Mutational analysis of a minibinder against Pc118551

The target is Pc118551, an NLP effector protein from the plant pathogen Phytophthora capsici. The site is formed mostly by loops, in which arginines and lysines lie among aromatic and aliphatic side chains. All structures and outcomes here are computed predictions rather than measurements.

Target sequence: EVTYIDHDTVKPFPQPKPKTDSEKAAVKYKPQLLVSYGCHPYPAVQADGSVSAGLKGTGPAAGECGGSALGSQVYSRSDWYKDKWAIMYSWYLPKGRPAKYQRRHLWETAVVWIDDPSLANSTILGVSLNYGWRHKTMAPIESEFLDDSRVKLESYRGFSYPRPKLRFTTHVGETQDLITWEQLTVEAREALSNAEFDSGLIKTTRREMPLKDGVFEKRLKDAWPF

Starting 66-residue minibinder: GIRELEARFSDEEMLLILDLADDAESPEEVVRILRDRLGASDDEILKVFKYFDYPDYEGIREVYRQ

Backbone model:
């Protein structure tokens, strides 16, 4: 039984001080995000398990979702996949596809692949972006798309039907407070796992919360850029 | 573009096409659903792939023609 609340009333998790190698890597490598079209990233869930109801896609693409007064959020989950350490980052947008064929909710997802989070000199091996039916990948990542350890990404207007999509950019964006899947409260993790973010006509996991069990593993497999 | 698709497909069918673009997990799934649920011809399927800027749509045509 998931409780839904207005999108702009969801309280983010403040970014905890990282303790483990995994948490330190997640903070170190979290991307910058430049929003040039559509919603800014919002918290999807708060500590008590209340979930964003999202927004109808009516009105301007960024209408009522130009940023939460309570703060922004990025979510992550990490694991080994084959011989690489994967850090999946996900941003929640309350409004997805706008206008005539409107849909609420959109999760944008990027995977940063590194060699080993325990290494003082760990390095980015590649980045995969969720991009419609496909992934947009860069392996190895080119230096113009990095600001120190952070890949620069843009949420931009898609060409076909206008909705937000991710691409690599040379322009500096913003970071958000990070909360890892393991750092969420039990209530929040359960709520994200059970929430209805998919209202479409196709049975799919691609509109579900990307970090939940089963979905996370499948998305890592699909995101492999090597 | 989208006007060509809207001329062929109803608003309800267009919703399905756009949901496929957002949600489908493979090009094979897209081809199957367009054929089975919308009765799309091979040429119509290729138009959908071209509209979504699907790379290698000629290669996709060769693989999924039949």

Mutations are always in the binder, and residues numbered 97 or higher belong to the target. At the start, binder helix 2 sets aspartates against target R97, K100, R103, R163 and R207, and nonpolar side chains against Y101, Y161, L201 and I202. Each variant is built on the best design so far and compared with it.

Variant 1. Binding is evaluated for D11Y with D23T, which together are predicted to neither help nor hurt. In helix 2, Y11 trades a salt bridge to target K100 for a hydrogen bond to its backbone and packing against K100 and Y101. T23 gives up salt bridges to R103 and R207 but no longer places a negative charge near target D198, while binder D19 picks up R207. These gains and losses may cancel. Neither mutation is kept.

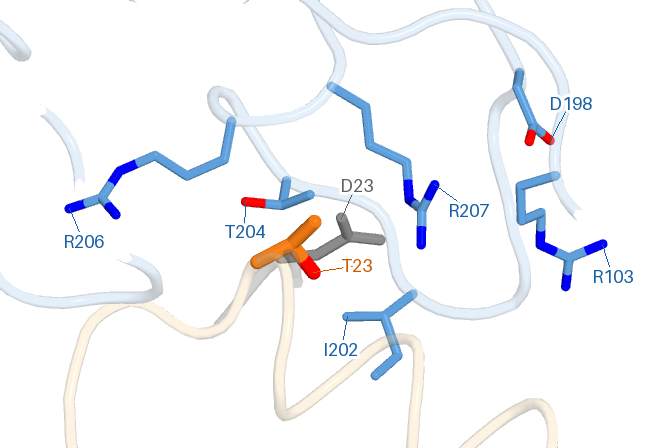
D23T near target R103, D198 and R207, with the old side chain gray, the new one orange and target residues blue. The close-ups each come from a single predicted structure, whose polar contacts are dashed; the text goes by what most predictions agree on, which may be fewer bonds.

Variant 2. Summary for D19Y with Y54I: a predicted setback. In helix 2, Y19 lies against target R103 and S199 to L201, but lacks the aspartate's salt bridges to R97 and R103 and its hydrogen bond to the L201 backbone. Loop residue 54 contacts W133 either way. Lost charge pairing is the likelier cause, although the mutations are not tested separately. Both are dropped.

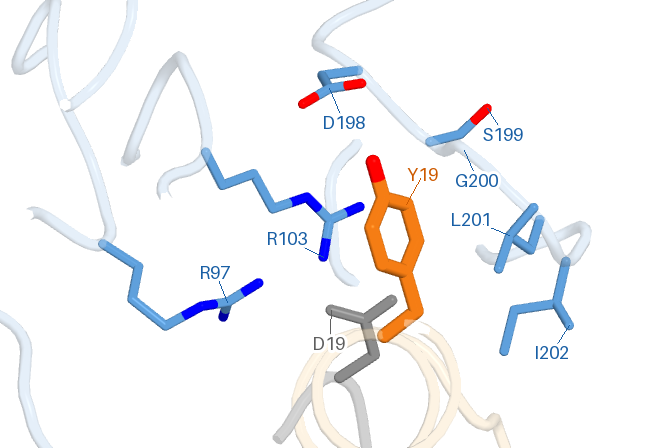
D19Y near target R97, R103 and L201.

Variant 3. Our model suggests that D23K severely hinders recognition of the target. The original aspartate pairs with target R103 and R207, whereas the mutant cannot be placed reliably, so its contacts are unknown. A lysine would plausibly be repelled by those arginines, a penalty the neutral threonine of variant 1 escapes. D23 stays.

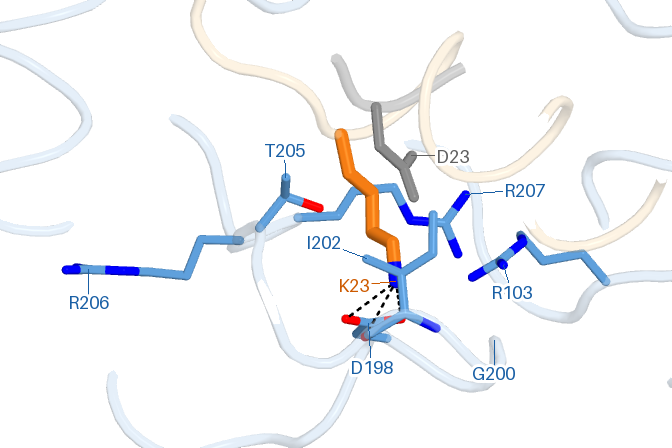
D23K near target R103, D198 and R207.

Variant 4. Binding is evaluated for E25D, which is predicted to help. In the loop after helix 2, glutamate hydrogen-bonds to target T204 and T205, rests against R206 and pairs with K218. The shorter aspartate instead forms a salt bridge with R206. Elsewhere, binder L15 meets L201, D53 and P55 reach Y131, and Y51 loses contacts with S160, so the gain may reflect a wider shift in the interface. This becomes the best design so far.

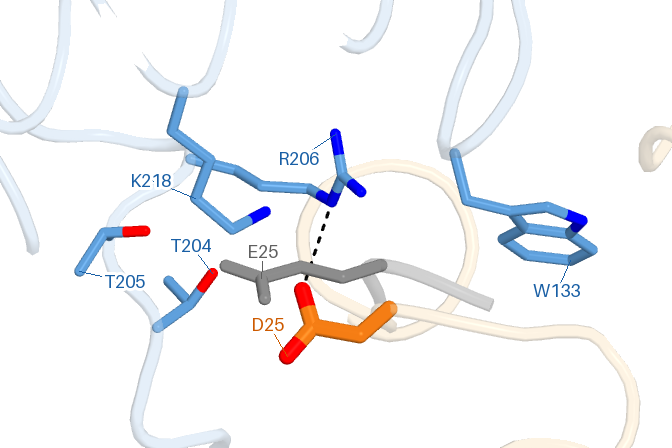
E25D near target T204, T205, R206 and K218.

Variant 5. Summary for A21E with P27M: a slight predicted improvement. In helix 2, alanine's contact with target Y161 gives way to a glutamate that hydrogen-bonds to S160 and pairs with K165. In helix 3, methionine rests against W133, as proline did. The new polar contacts are a reasonable explanation, but neither mutation can be credited alone. Both are carried forward.

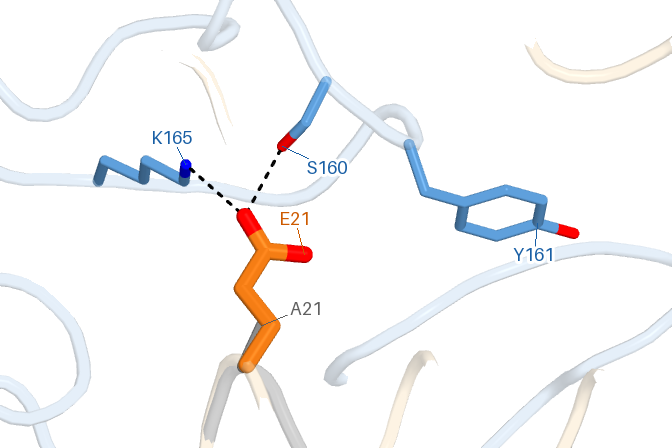
A21E near target S160, Y161 and K165.

Variant 6. Our model suggests that D22G has little effect on recognition. Glycine in helix 2 forfeits salt bridges to target R97 and R163 and only grazes the surface. Binder D19 gains a salt bridge to R207 and E21 engages Y131, which may compensate. D22 is retained.

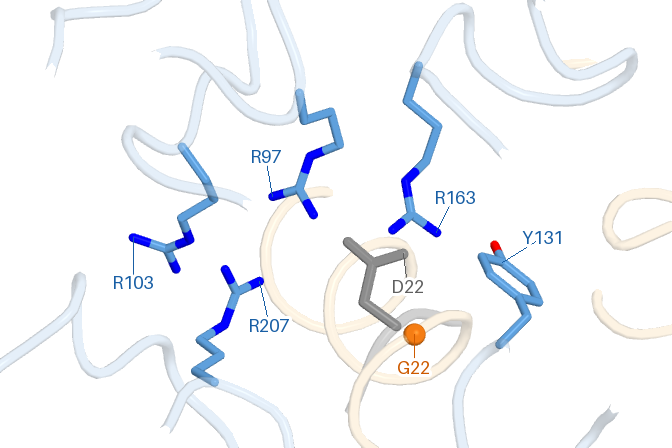
D22G near target R97, R103 and R163.

Variant 7. Binding is evaluated for E6W, which is predicted to hurt. In helix 1, tryptophan preserves the hydrogen bond and packing with target Y101 and reaches Y161, but cannot form the salt bridge to K100. Binder I2 also loses its contact with Y161. The added aromatic surface apparently fails to repay these losses, and E6 stays.

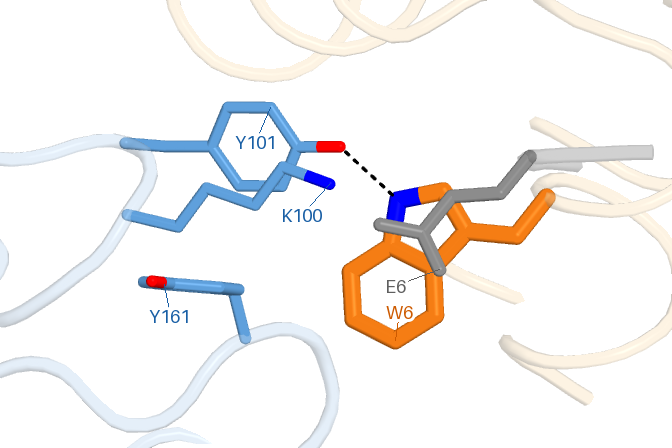
E6W near target K100, Y101 and Y161.

Variant 8. Summary for F52S: a neutral change in the model. The helix 4 phenylalanine only brushes target W133 and S160, and serine is similarly peripheral beside F159 and S160. Contacts shift elsewhere, but the ring seems to contribute little to the interface. The mutation is not kept.

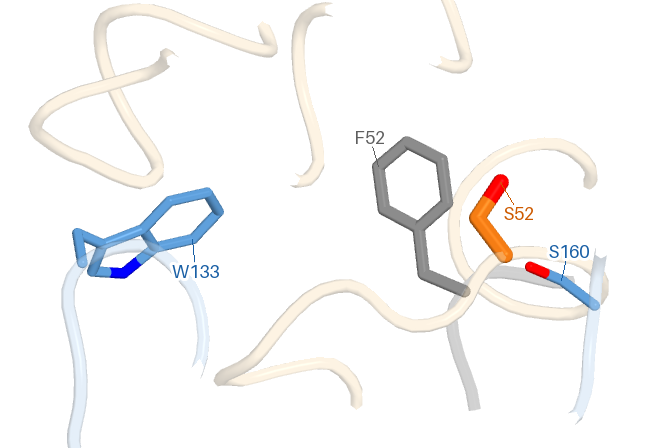
F52S near target W133 and S160.

Variant 9. Our model suggests that D25W leaves recognition about the same. The loop loses its salt bridges to target R206 and K218, but tryptophan hydrogen-bonds to T205 and spreads over T205, R206, K218, R219 and D222. Broad packing may substitute for charge pairing here. D25 remains.

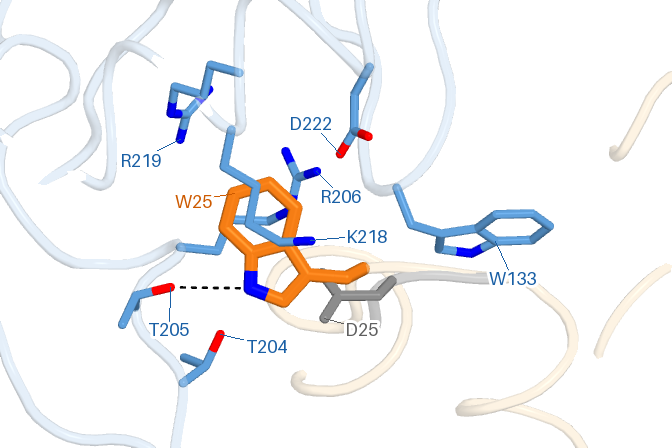
D25W near target T205, R206, K218, R219 and D222.

Variant 10. Binding is evaluated for Y51H, with no clear predicted gain or loss. In helix 4, tyrosine lies against target S160 and Y161 and hydrogen-bonds to the Y161 backbone, whereas histidine makes only a backbone hydrogen bond to S160. Binder E21 takes up contact with Y161, perhaps offsetting the smaller ring. Y51 stays.

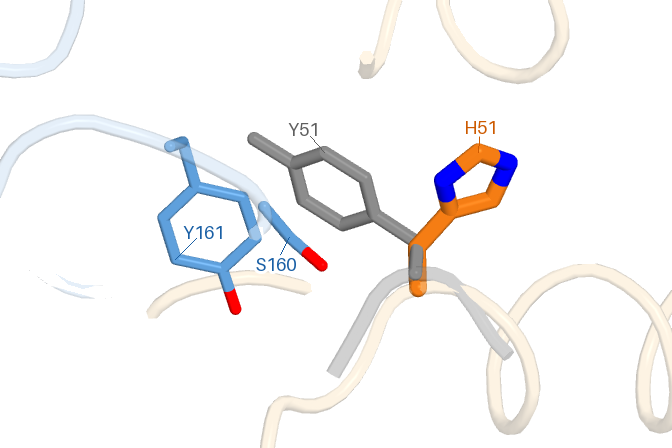
Y51H near target S160 and Y161.

Variant 11. Summary for L46V: a slight computed improvement. Neither side chain at this helix 4 position makes lasting contact with the target, so the contacts do not explain the result. V46 joins the best design so far.

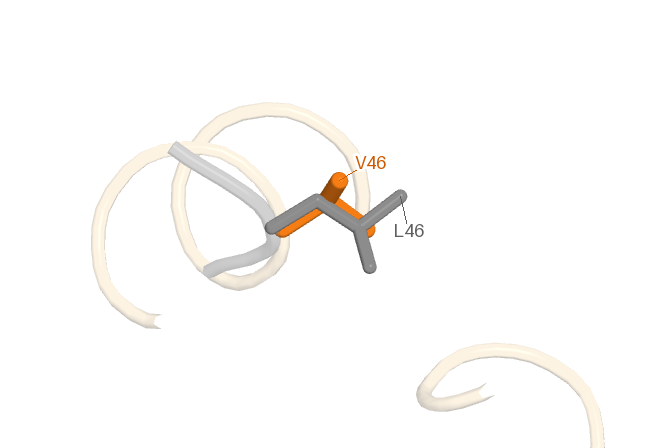
L46V, with no target residue close enough to be drawn.

Variant 12. Our model suggests that S41N does not appreciably affect recognition. This loop position has no stable target contact with either polar side chain. Elsewhere, binder R37 gains a hydrogen bond to the target L201 backbone, while D22 loses its pairing with R97. S41 is retained.

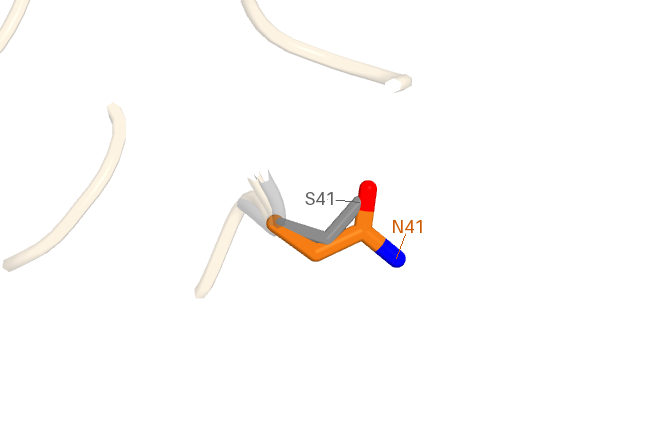
S41N, with no target residue near enough to show.

Variant 13. Binding is evaluated for F52Y, which is expected to neither help nor hurt. The added hydroxyl finds no partner, and the ring only skims target S160. As with serine, contacts rearrange elsewhere without net benefit, consistent with a marginal role for this helix 4 position. F52 stays.

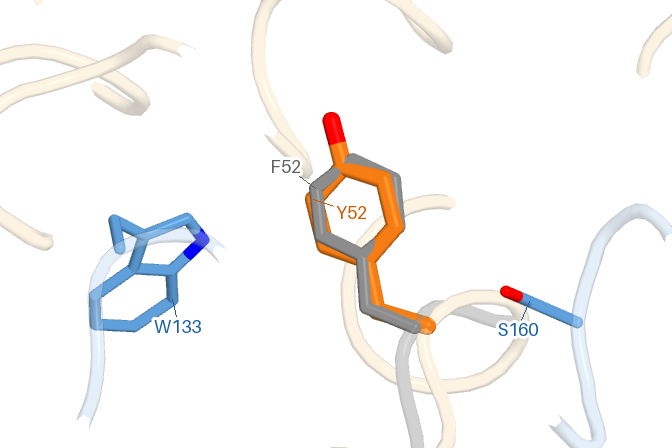
F52Y near target W133 and S160.

Variant 14. Summary for E6I with D19E: a predicted setback. Isoleucine in helix 1 loses the salt bridge to target K100 and the hydrogen bond to Y101. In helix 2, the longer E19 still bonds to the L201 backbone but pairs with R207 in place of R97 and R103. Either mutation could be responsible, although the loss at position 6 echoes variant 7. Both are dropped.

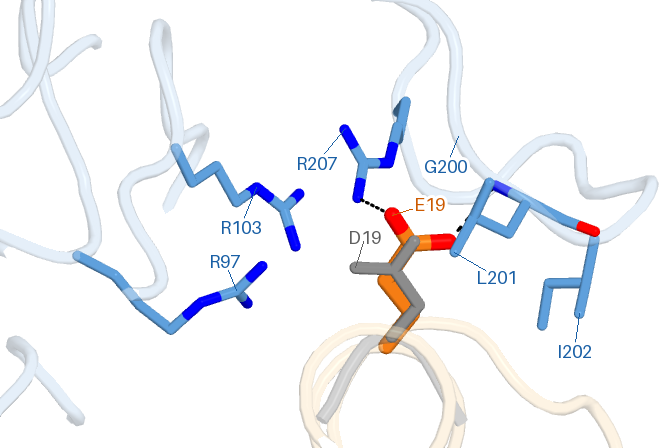
D19E near target R97, R103, L201 and R207.

Variant 15. Our model suggests that V30I enhances recognition of the target. Both side chains reach target W133 from helix 3, and isoleucine's extra carbon may fit the indole ring more snugly. Binder E21 gains a backbone-to-backbone hydrogen bond with W133, D53 a backbone hydrogen bond to R134, and D23 a salt bridge to R207, suggesting better seating overall. I30 is carried forward.

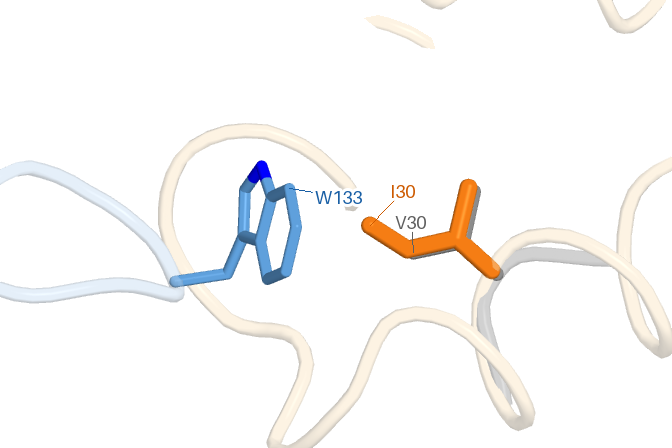
V30I near target W133.

Variant 16. Binding is evaluated for the reversion D25E, which is predicted to make little difference. Glutamate keeps the salt bridges to target R206 and K218 and adds a hydrogen bond to T204, but approaches the like-charged D222. Aspartate's advantage in variant 4 therefore seems to depend on the surrounding sequence. D25 remains.

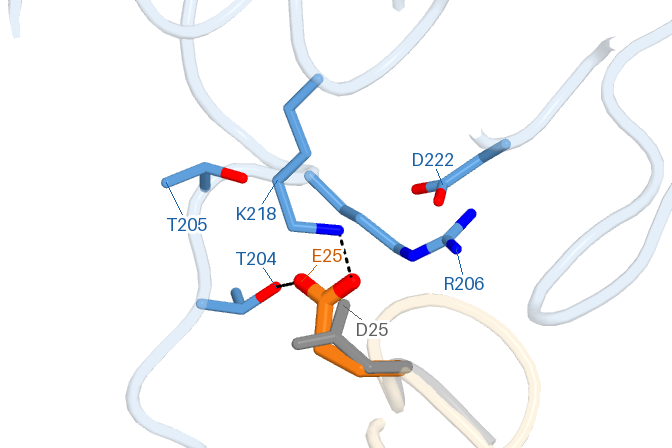
D25E near target T204, R206, K218 and D222.

Variant 17. Summary for S26N: a neutral change by prediction. Both loop residues make only glancing contact with target W133, so the larger amide appears to add nothing. Binder D53 loses its backbone hydrogen bond to R134 without evident cost. S26 stays.

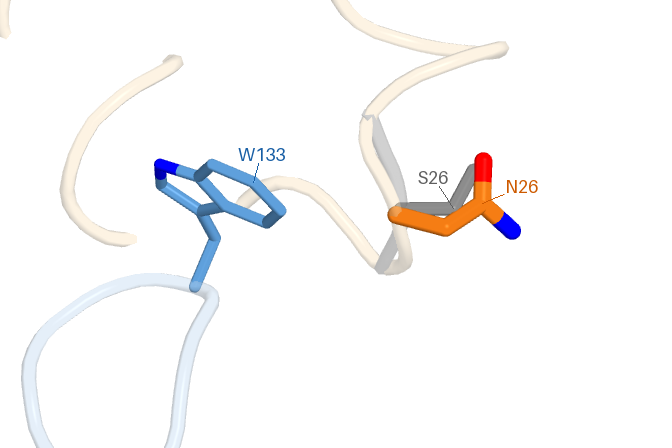
S26N near target W133.

Variant 18. Our model suggests that Y51F leaves recognition essentially unchanged. Without the hydroxyl, this helix 4 ring still lies against target S160 but loses its hydrogen bond and packing with Y161. Together with variant 10, this suggests that those contacts are dispensable. Y51 is retained.

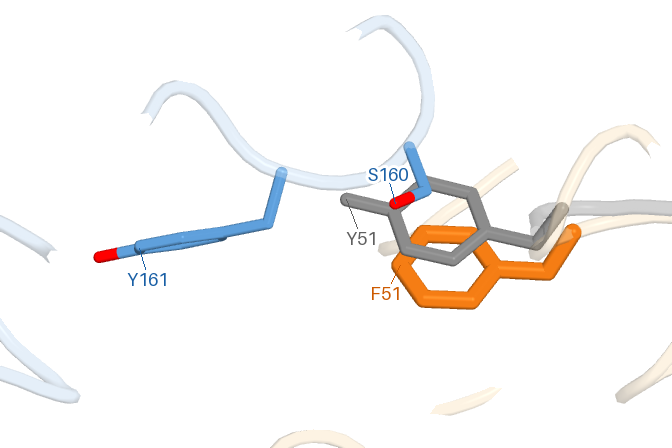
Y51F near target S160 and Y161.

The best design overall is variant 15, carrying A21E, E25D, P27M, V30I and L46V. It ranks far above the start in the predictions, and its interface is modelled with confidence.

Final sequence: GIRELEARFSDEEMLLILDLEDDADSMEEIVRILRDRLGASDDEIVKVFKYFDYPDYEGIREVYRQ

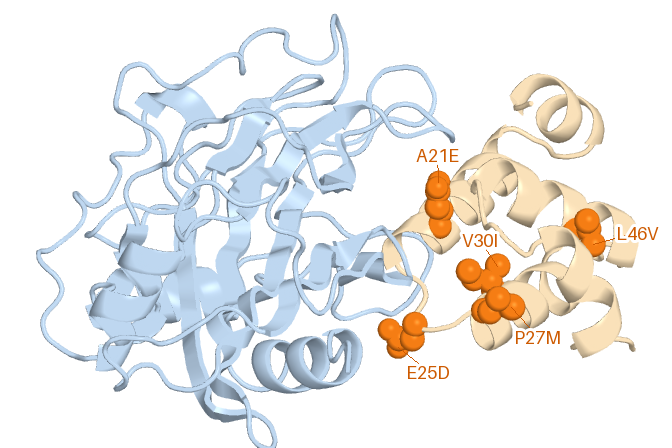
The final complex, with the target pale blue, the binder pale orange and side chains that differ from the start as orange spheres.

The predictions favor an acidic helix 2 facing the target's basic residues. Binder D19, D22 and D23 share target R97, R103, R163 and R207, while E21 reaches K165 and, from helix 1, E6 pairs with K100. Nonpolar side chains flank these charges: binder M14, L15 and L18 cover target Y101, L16 and L20 cover I202, and M27, I30, F49 and Y54 surround W133. At position 30, isoleucine is preferred to valine.

The predictions argue most strongly against a positive charge at binder position 23. They also favor keeping glutamate at 6 and, less certainly, aspartate at 19, which is only mutated alongside another position. Not every salt bridge appears necessary, since position 22 tolerates glycine and position 25 accepts tryptophan, although neither beats aspartate. Positions 26, 41, 51 and 52 are largely indifferent to the substitutions tried.